Scientist: The target is a tissue inhibitor of metalloproteinase from Flavobacteriaceae, with this sequence: MNKIFRLIILFGLVSNVSFSQTDKKFFVDDKEDYAFLADSDLKYSSRNQPNAEIDVFVKTSGNEFQYTLLISKITEHGFEKGNLLDGQYETYYQETCGCEVSEIDLVLYNNLKPLRHFISTSKEENKFKGINSSFVSGKYLYNILFLTFEKDFDNQTANYADIMNTLVINGKTTVDNYSEYEKAE

The starting minibinder is: MKKKIKLSSEKKKKLISKFDAVVSELSPLLKDTPNPIKIIRLLTKILMAIQHGDDPETVKDLLKELSKLNEEIYKIVKSLVKEVVGDYFGLEED

The predicted pose of the binder on its target:
């Protein structure tokens, strides 16, 4: 179980897309736990494991990788809502992803109380940077990871914000506005 | 009746397709609307509430919020929801 995120984070898809579409569509979880709006040409796949349902969404432009969005629903995780920062979550995440974690922030005024942080990792010659949001909702620990080439990260944050601003989990938004993570409510 | 809607897989797919069409056809209108992000969030919430089978009152409340933000989008969305799930939510009048 500890190695699931390491495998998924390192698993990139940079092939086979000749043309991109500019239209948006809704992506709805097959178990109806979440939905979001994003570019219609995102390619979906799943990496389900015994205690984790991992949905992978990859954006390419032509043949070039743009970003990956991973939405993981983890069971039997041992965390409680509001306990991620006080618990062993940072250690758990670093051991699970095999990546570097930085700038950990807990958004206490949000009903989901997400723990947000950056990640950094490398595969072969490529360096990746991402933003992860974690929280407990119902029986699941959610990890929502947006991952892209390190060199593209600043240019891709608008796409991350657009997705997160539409993301609904169990009938609730994860944030009121992505830019408002940095403001008091 | 029942507090939850149990949609068939076909109706769930049809609903998603209808919502995709709304977003695609309303993009020009969203550019002229203040707070387009609030509208998109609300559309996502409405879609999820129906897919999950939430109480009819929850769906009606979300549609009422939509009508306060943009009445044209509200009428289109209300019509599409009524087409897929019928009158179950009591969406008879504008």
């Amino acid at each position: 179980m500890n190695k699931i995120f390491r495998l998924i984070i390192l698993f990139g898809l940079v092939s086979n897309v000749s043309f991109s579409q500019t239209d948006k569509k809704f992506f709805v979880d097959d178990k109806e736990d979440y939905a979001f709006l994003a570019d219609s040409d995102l390619k979906y796949s799943s990496r389900n494991q015994p205690n984790a349902e991992i949905d992978v969404f990859v954006k390419t432009s032509g043949n070039e990788f743009q970003y990956t969005l991973l939405i993981s629903k983890i069971t039997e995780h041992g965390f409680e809502k509001g306990n991620l920062l006080d618990g062993q979550y940072e250690t758990y995440y670093q051991e699970t992803c095999g990546c570097e974690v930085s700038e950990i922030d807990l958004v206490l005024y949000n009903n989901l109380k997400p723990l947000r942080h950056f990640i950094s990792t490398s595969k072969e010659e490529n360096k990746f940077k991402g933003i992860n949001s974690s929280f407990v909702s119902g029986k699941y620990l959610y990890n929502i990871l947006f991952l892209t080439f390190e060199k593209d990260f600043d240019n891709q944050t608008a796409n991350y914000a657009d997705i997160m601003n539409t993301l609904v989990i169990n009938g609730k938004t994860t944030v009121d506005n992505y830019s408002e993570y940095e403001k008091a409510e | 009746m029942k507090k939850k809607i149990k949609l068939s897989s076909e109706k769930k797919k049809k609903l998603i397709s209808k919502f995709d069409a709304v977003v695609s056809e309303l993009s020009p209108l969203l550019k002229d609307t203040p707070n387009p992000i609030k509208i998109i969030r609300l559309l996502t919430k409405i879609l999820m509430a129906i897919q999950h089978g939430d109480d009819p009152e929850t769906v009606k409340d979300l549609l009422k919020e939509l009508s306060k933000l943009n009445e044209e989008i509200y009428k289109i969305v209300k019509s599409l929801v009524k087409e897929v799930v019928g009158d179950y939510f009591g969406l008879e009048e504008d």

Colleague: Every structure and outcome here comes from computer prediction, not from measurement.

Scientist: What does p.Arg41His do to the binder?

Colleague: It is predicted to bind worse. Arg41, on the binder's second helix, packs against the target's Asn165 and hydrogen-bonds to it and to the backbone of target Val175. Histidine is shorter and usually uncharged, so it probably cannot reproduce those bonds, though the variant's placement is uncertain.

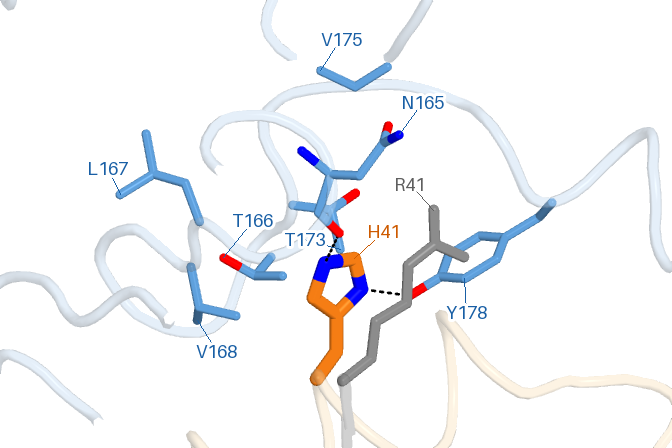
Close-up of p.Arg41His, with the old side chain gray, the new one orange, and target residues including Asn165 and Val175 blue. Here and below, any dashes link polar atoms that lie close in one sampled model; the text follows the consensus of the predictions, so the two can differ.

Scientist: And p.Phe19Tyr + p.Arg41Lys?

Colleague: A large predicted loss, with no reliable arrangement of the complex. Phe19, on the binder's first helix, rests against target Phe26, and tyrosine adds a hydroxyl to that nonpolar contact. Lysine keeps arginine's charge but lacks its branched hydrogen-bonding head. Either could be responsible.

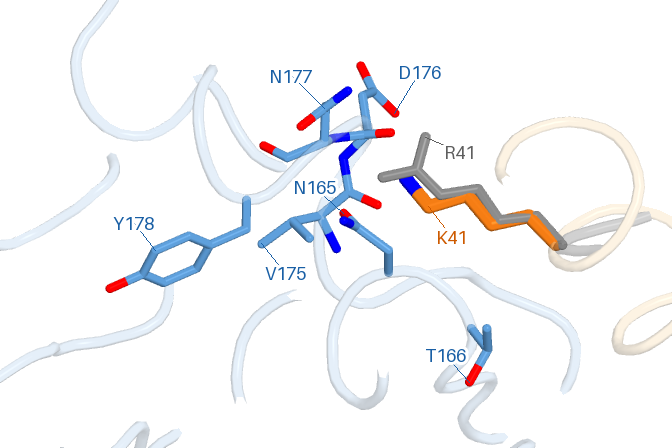
The p.Arg41Lys variant laid onto the earlier design's pose, near target Asn165 and Val175.

Scientist: How does p.Ser24Phe + p.Arg41Glu fare?

Colleague: It is predicted to bind much worse. Binder Ser24 only grazes target Asp23, and phenylalanine puts a bulky ring there. Glutamate at 41 cannot donate hydrogen bonds to backbone carbonyls as arginine can. That is a plausible cause, but the mutations come together and the new contacts are unresolved.

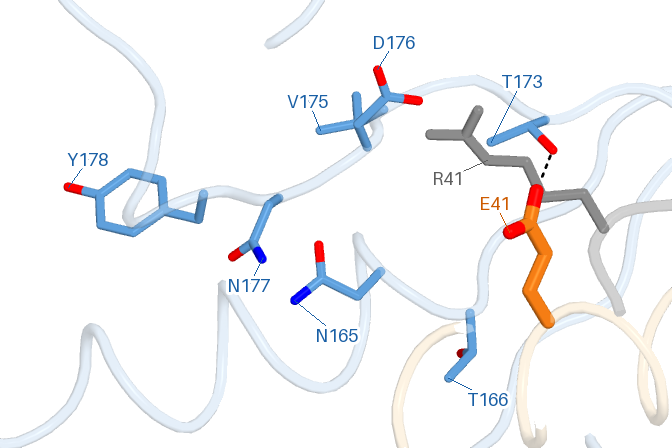
Close-up of p.Arg41Glu with target Asn165, Thr166 and Val175.

Scientist: What about p.Thr44Leu + p.Gln51Tyr?

Colleague: That pair gives a predicted loss. On the binder's second helix, Thr44 nestles among target Phe26, Ala35 and Val168, while Gln51 just brushes target Glu32. Both replacements are larger, so crowding is possible, but no dependable structure shows it.

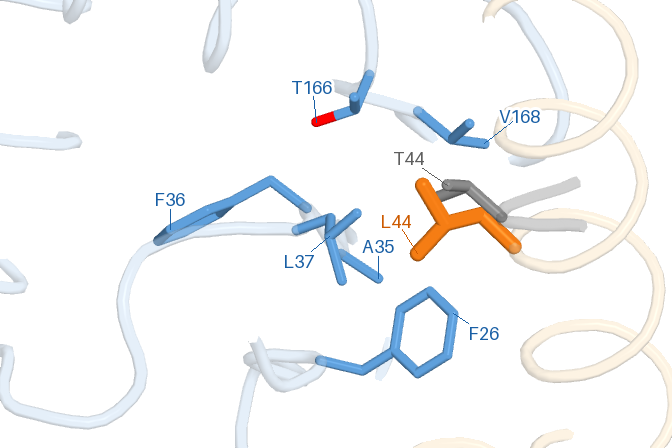
Close-up of p.Thr44Leu among target Phe26, Ala35 and Val168.

Scientist: What happens with p.Met48Ser?

Colleague: The binder is predicted to bind worse. Its Met48 lies across target Glu32, Asp33, Tyr34, Ala35 and Val168. The variant's position is unclear, but a small, polar serine would presumably leave much of that surface uncovered.

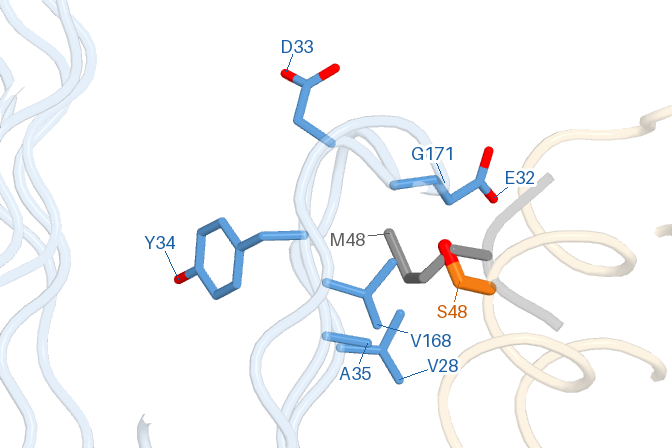
Close-up of p.Met48Ser with target Glu32, Tyr34, Ala35 and Val168.

Scientist: And p.Lys12Tyr?

Colleague: The predicted loss is large. Lys12, on the binder's first helix, packs against target Glu32 and forms a salt bridge with it. Tyrosine has no positive charge to offer, which likely matters, although the model cannot place this variant with confidence.

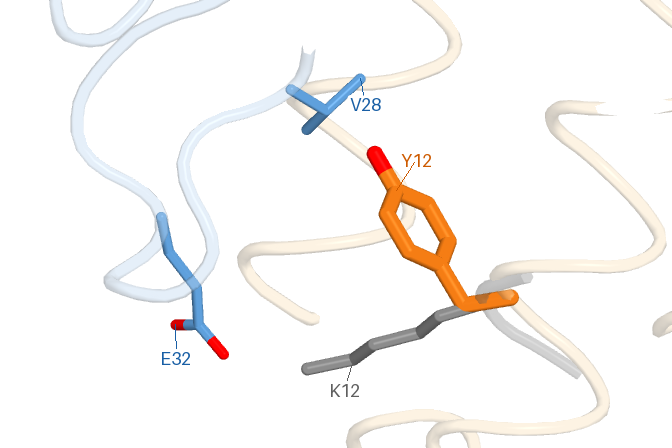
Close-up of p.Lys12Tyr beside target Val28 and Glu32.

Scientist: What does p.Phe19Leu do?

Colleague: It is predicted to bind worse. Leucine stays hydrophobic, but its short, branched shape may fit against target Phe26 less well than the original ring. With the binding geometry unsettled, that remains an inference.

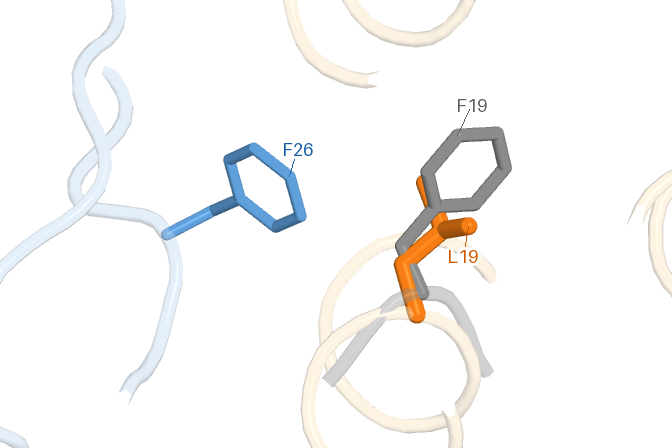
Close-up of p.Phe19Leu next to target Phe26.

Scientist: How about p.Asp20Tyr + p.Arg41Asp?

Colleague: A large predicted loss, and no trustworthy pose. Binder Asp20 packs on target Lys25 and hydrogen-bonds to the backbone of target Phe26, along a strand. Tyrosine may spoil that bond, while a short, acidic aspartate at 41 is unlikely to replace arginine's bonds. The trial cannot separate the two.

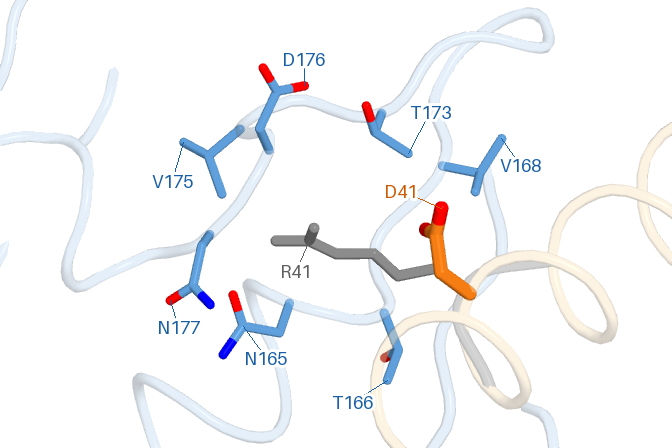
The p.Arg41Asp variant laid onto the earlier design's pose, near target Asn165 and Val175.

Scientist: What comes of p.Ile16Glu + p.Leu43Val?

Colleague: This variant is predicted to bind far worse. Ile16, on the binder's first helix, packs against target Val28, a nonpolar partner ill suited to glutamate. Binder Leu43 has only a glancing contact with target Phe26, and valine shortens it. Both could contribute, and where the variant sits is uncertain.

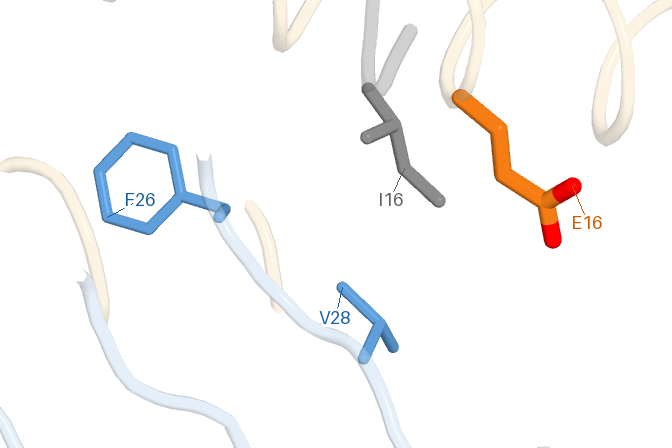
Close-up of p.Ile16Glu with target Phe26 and Val28.

Scientist: And p.Leu43Gln on its own?

Colleague: It gives a predicted loss. Leu43 hardly meets target Phe26, so its contacts explain little, and the variant has no well-defined pose. Perhaps a polar glutamine disturbs the packing between the binder's own helices.

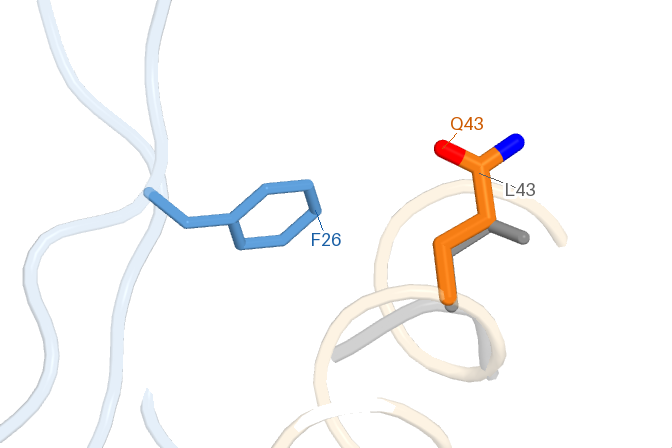
The p.Leu43Gln variant laid onto the earlier design's pose, near target Phe26.

Scientist: What does p.Ile40Glu do?

Colleague: It is predicted to bind much better, and becomes the best design so far. Ile40, on the binder's second helix, packs on target Leu37 and Thr166. Glutamate gives up Thr166, keeps Leu37 and adds a salt bridge to target Lys24. That charge pairing probably drives the gain, with glutamate's carbon stem still supplying some packing.

Elsewhere, binder His52 gains contact with target Asn170, while binder Arg41 loses its bond to target Val175 and binder Lys45 leaves target Val168.

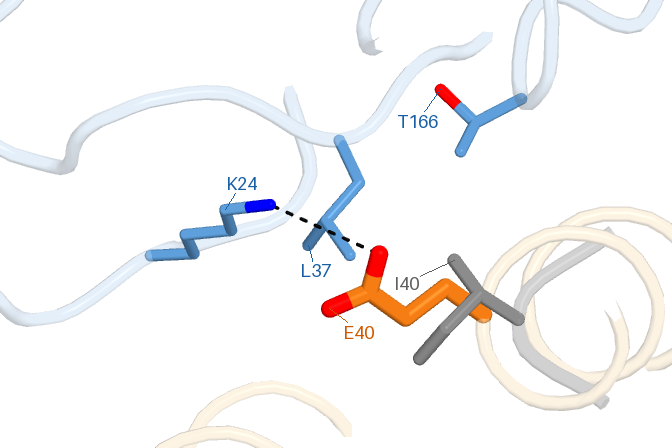
Close-up of p.Ile40Glu with target Lys24, Leu37 and Thr166.

Scientist: With Glu40 carried forward, what about p.Ile16Ala?

Colleague: A large predicted loss against the best design so far. Alanine makes no lasting target contact where isoleucine meets target Val28, and the binder shifts. Its His52 loses target Asn170 and a hydrogen bond to the backbone of target Glu32, and its Lys45 slides from target Thr173 to Val168. New contacts, such as binder Ser24 with target Thr22, do not compensate. Ile16 seems to help hold the whole binder in register.

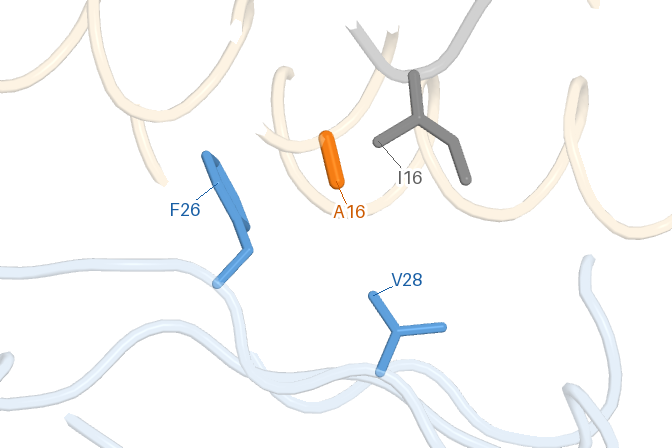
Close-up of p.Ile16Ala beside target Phe26 and Val28.

Scientist: How does p.Phe19Met + p.Gln51Leu compare?

Colleague: It is predicted to bind better, so both mutations join Glu40 in the best design so far. Binder Met19 still packs on target Phe26, and binder Leu51 lightly touches target Val28 as well as Glu32. Binder Ile37 picks up target Asp162, while binder Met48 lets go of target Glu32.

Flexible methionine may follow the Phe26 ring in a way leucine cannot, and Leu51 may suit the nonpolar Val28. Neither is tried alone, so the credit stays with the pair.

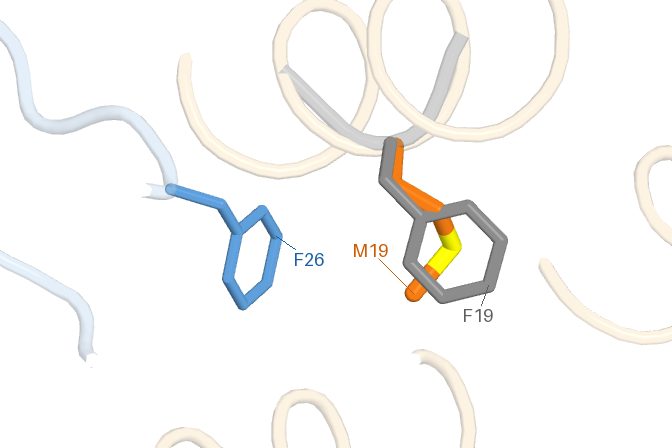
Close-up of p.Phe19Met against target Phe26.

Scientist: And p.Lys45Met on that design?

Colleague: Predicted binding is essentially unchanged, so Lys45 stays. Methionine packs on target Thr173 as lysine does, though binder Thr44 loses contact with target Thr166. The position appears to use the length of its side chain more than the charge.

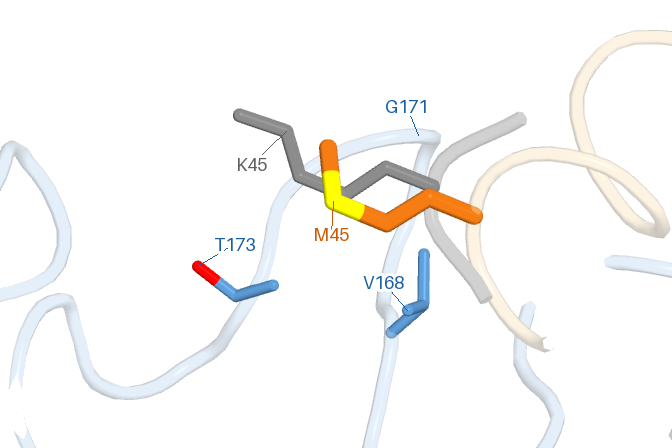
Close-up of p.Lys45Met with target Val168, Gly171 and Thr173.

Scientist: What about p.Asp20Tyr + p.Val23Gly?

Colleague: That combination is predicted to bind much worse. Binder Tyr20 keeps the packing on target Lys25 but loses the hydrogen bond to the target's Phe26 backbone. Binder Val23 packs on target Lys24, Phe26 and Leu37, whereas glycine only skims Lys24 and tends to weaken a helix.

Binder Leu43 now packs on target Phe26, and binder Thr44 bonds to the target's Thr166 backbone, but these apparently fall short. Tyr20 is never tried alone, so neither mutation can take the blame by itself.

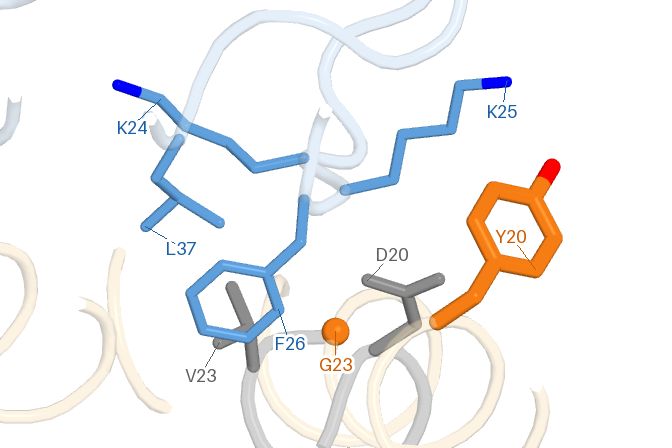
Close-up of p.Asp20Tyr + p.Val23Gly with target Lys24, Lys25, Phe26 and Leu37.

Scientist: Which design is best overall?

Colleague: The one carrying p.Phe19Met + p.Ile40Glu + p.Gln51Leu, which has a confidently modelled interface and is predicted to bind far better than the start. Its sequence is: MKKKIKLSSEKKKKLISKMDAVVSELSPLLKDTPNPIKIERLLTKILMAILHGDDPETVKDLLKELSKLNEEIYKIVKSLVKEVVGDYFGLEED

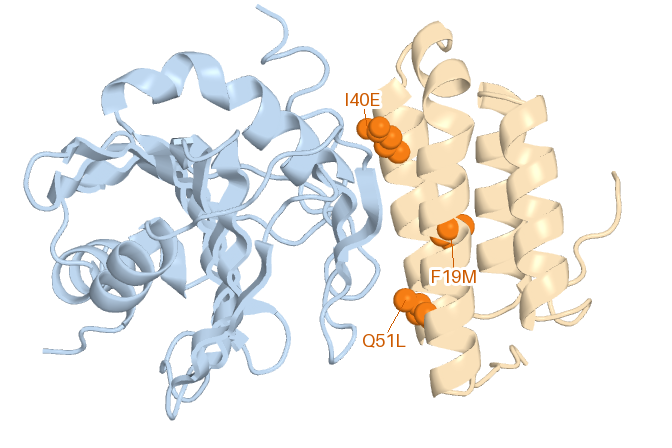
The whole final complex, with the target pale blue, the binder pale orange, and side chains that differ from the start as orange spheres.

Scientist: So what does this target want from a binder?

Colleague: The predictions favor nonpolar cover for its strands, combined with matched charges and hydrogen bonds. Binder Ile16 covers target Val28, and binder Met19, Val23, Thr44 and Leu47 gather around target Phe26. Binder Met48 spans target Tyr34, Ala35 and Val168. Methionine at 19 is favored in company with leucine at 51.

For polar contacts, the predictions favor binder Glu40 opposite target Lys24, binder Lys12 opposite target Glu32, and binder Arg41 bonding to target Asn165. Binder Asp20 also bonds to the target's backbone, though its separate value is untested. Position 45 accepts either lysine or methionine.

They argue against shrinking Ile16 or Met48, putting leucine at 19 or glutamine at 43, and replacing Lys12 with tyrosine or Arg41 with histidine. Other replacements of Arg41, a bulkier residue at 44 and glycine at 23 also look unfavorable, but that evidence comes only from paired mutations.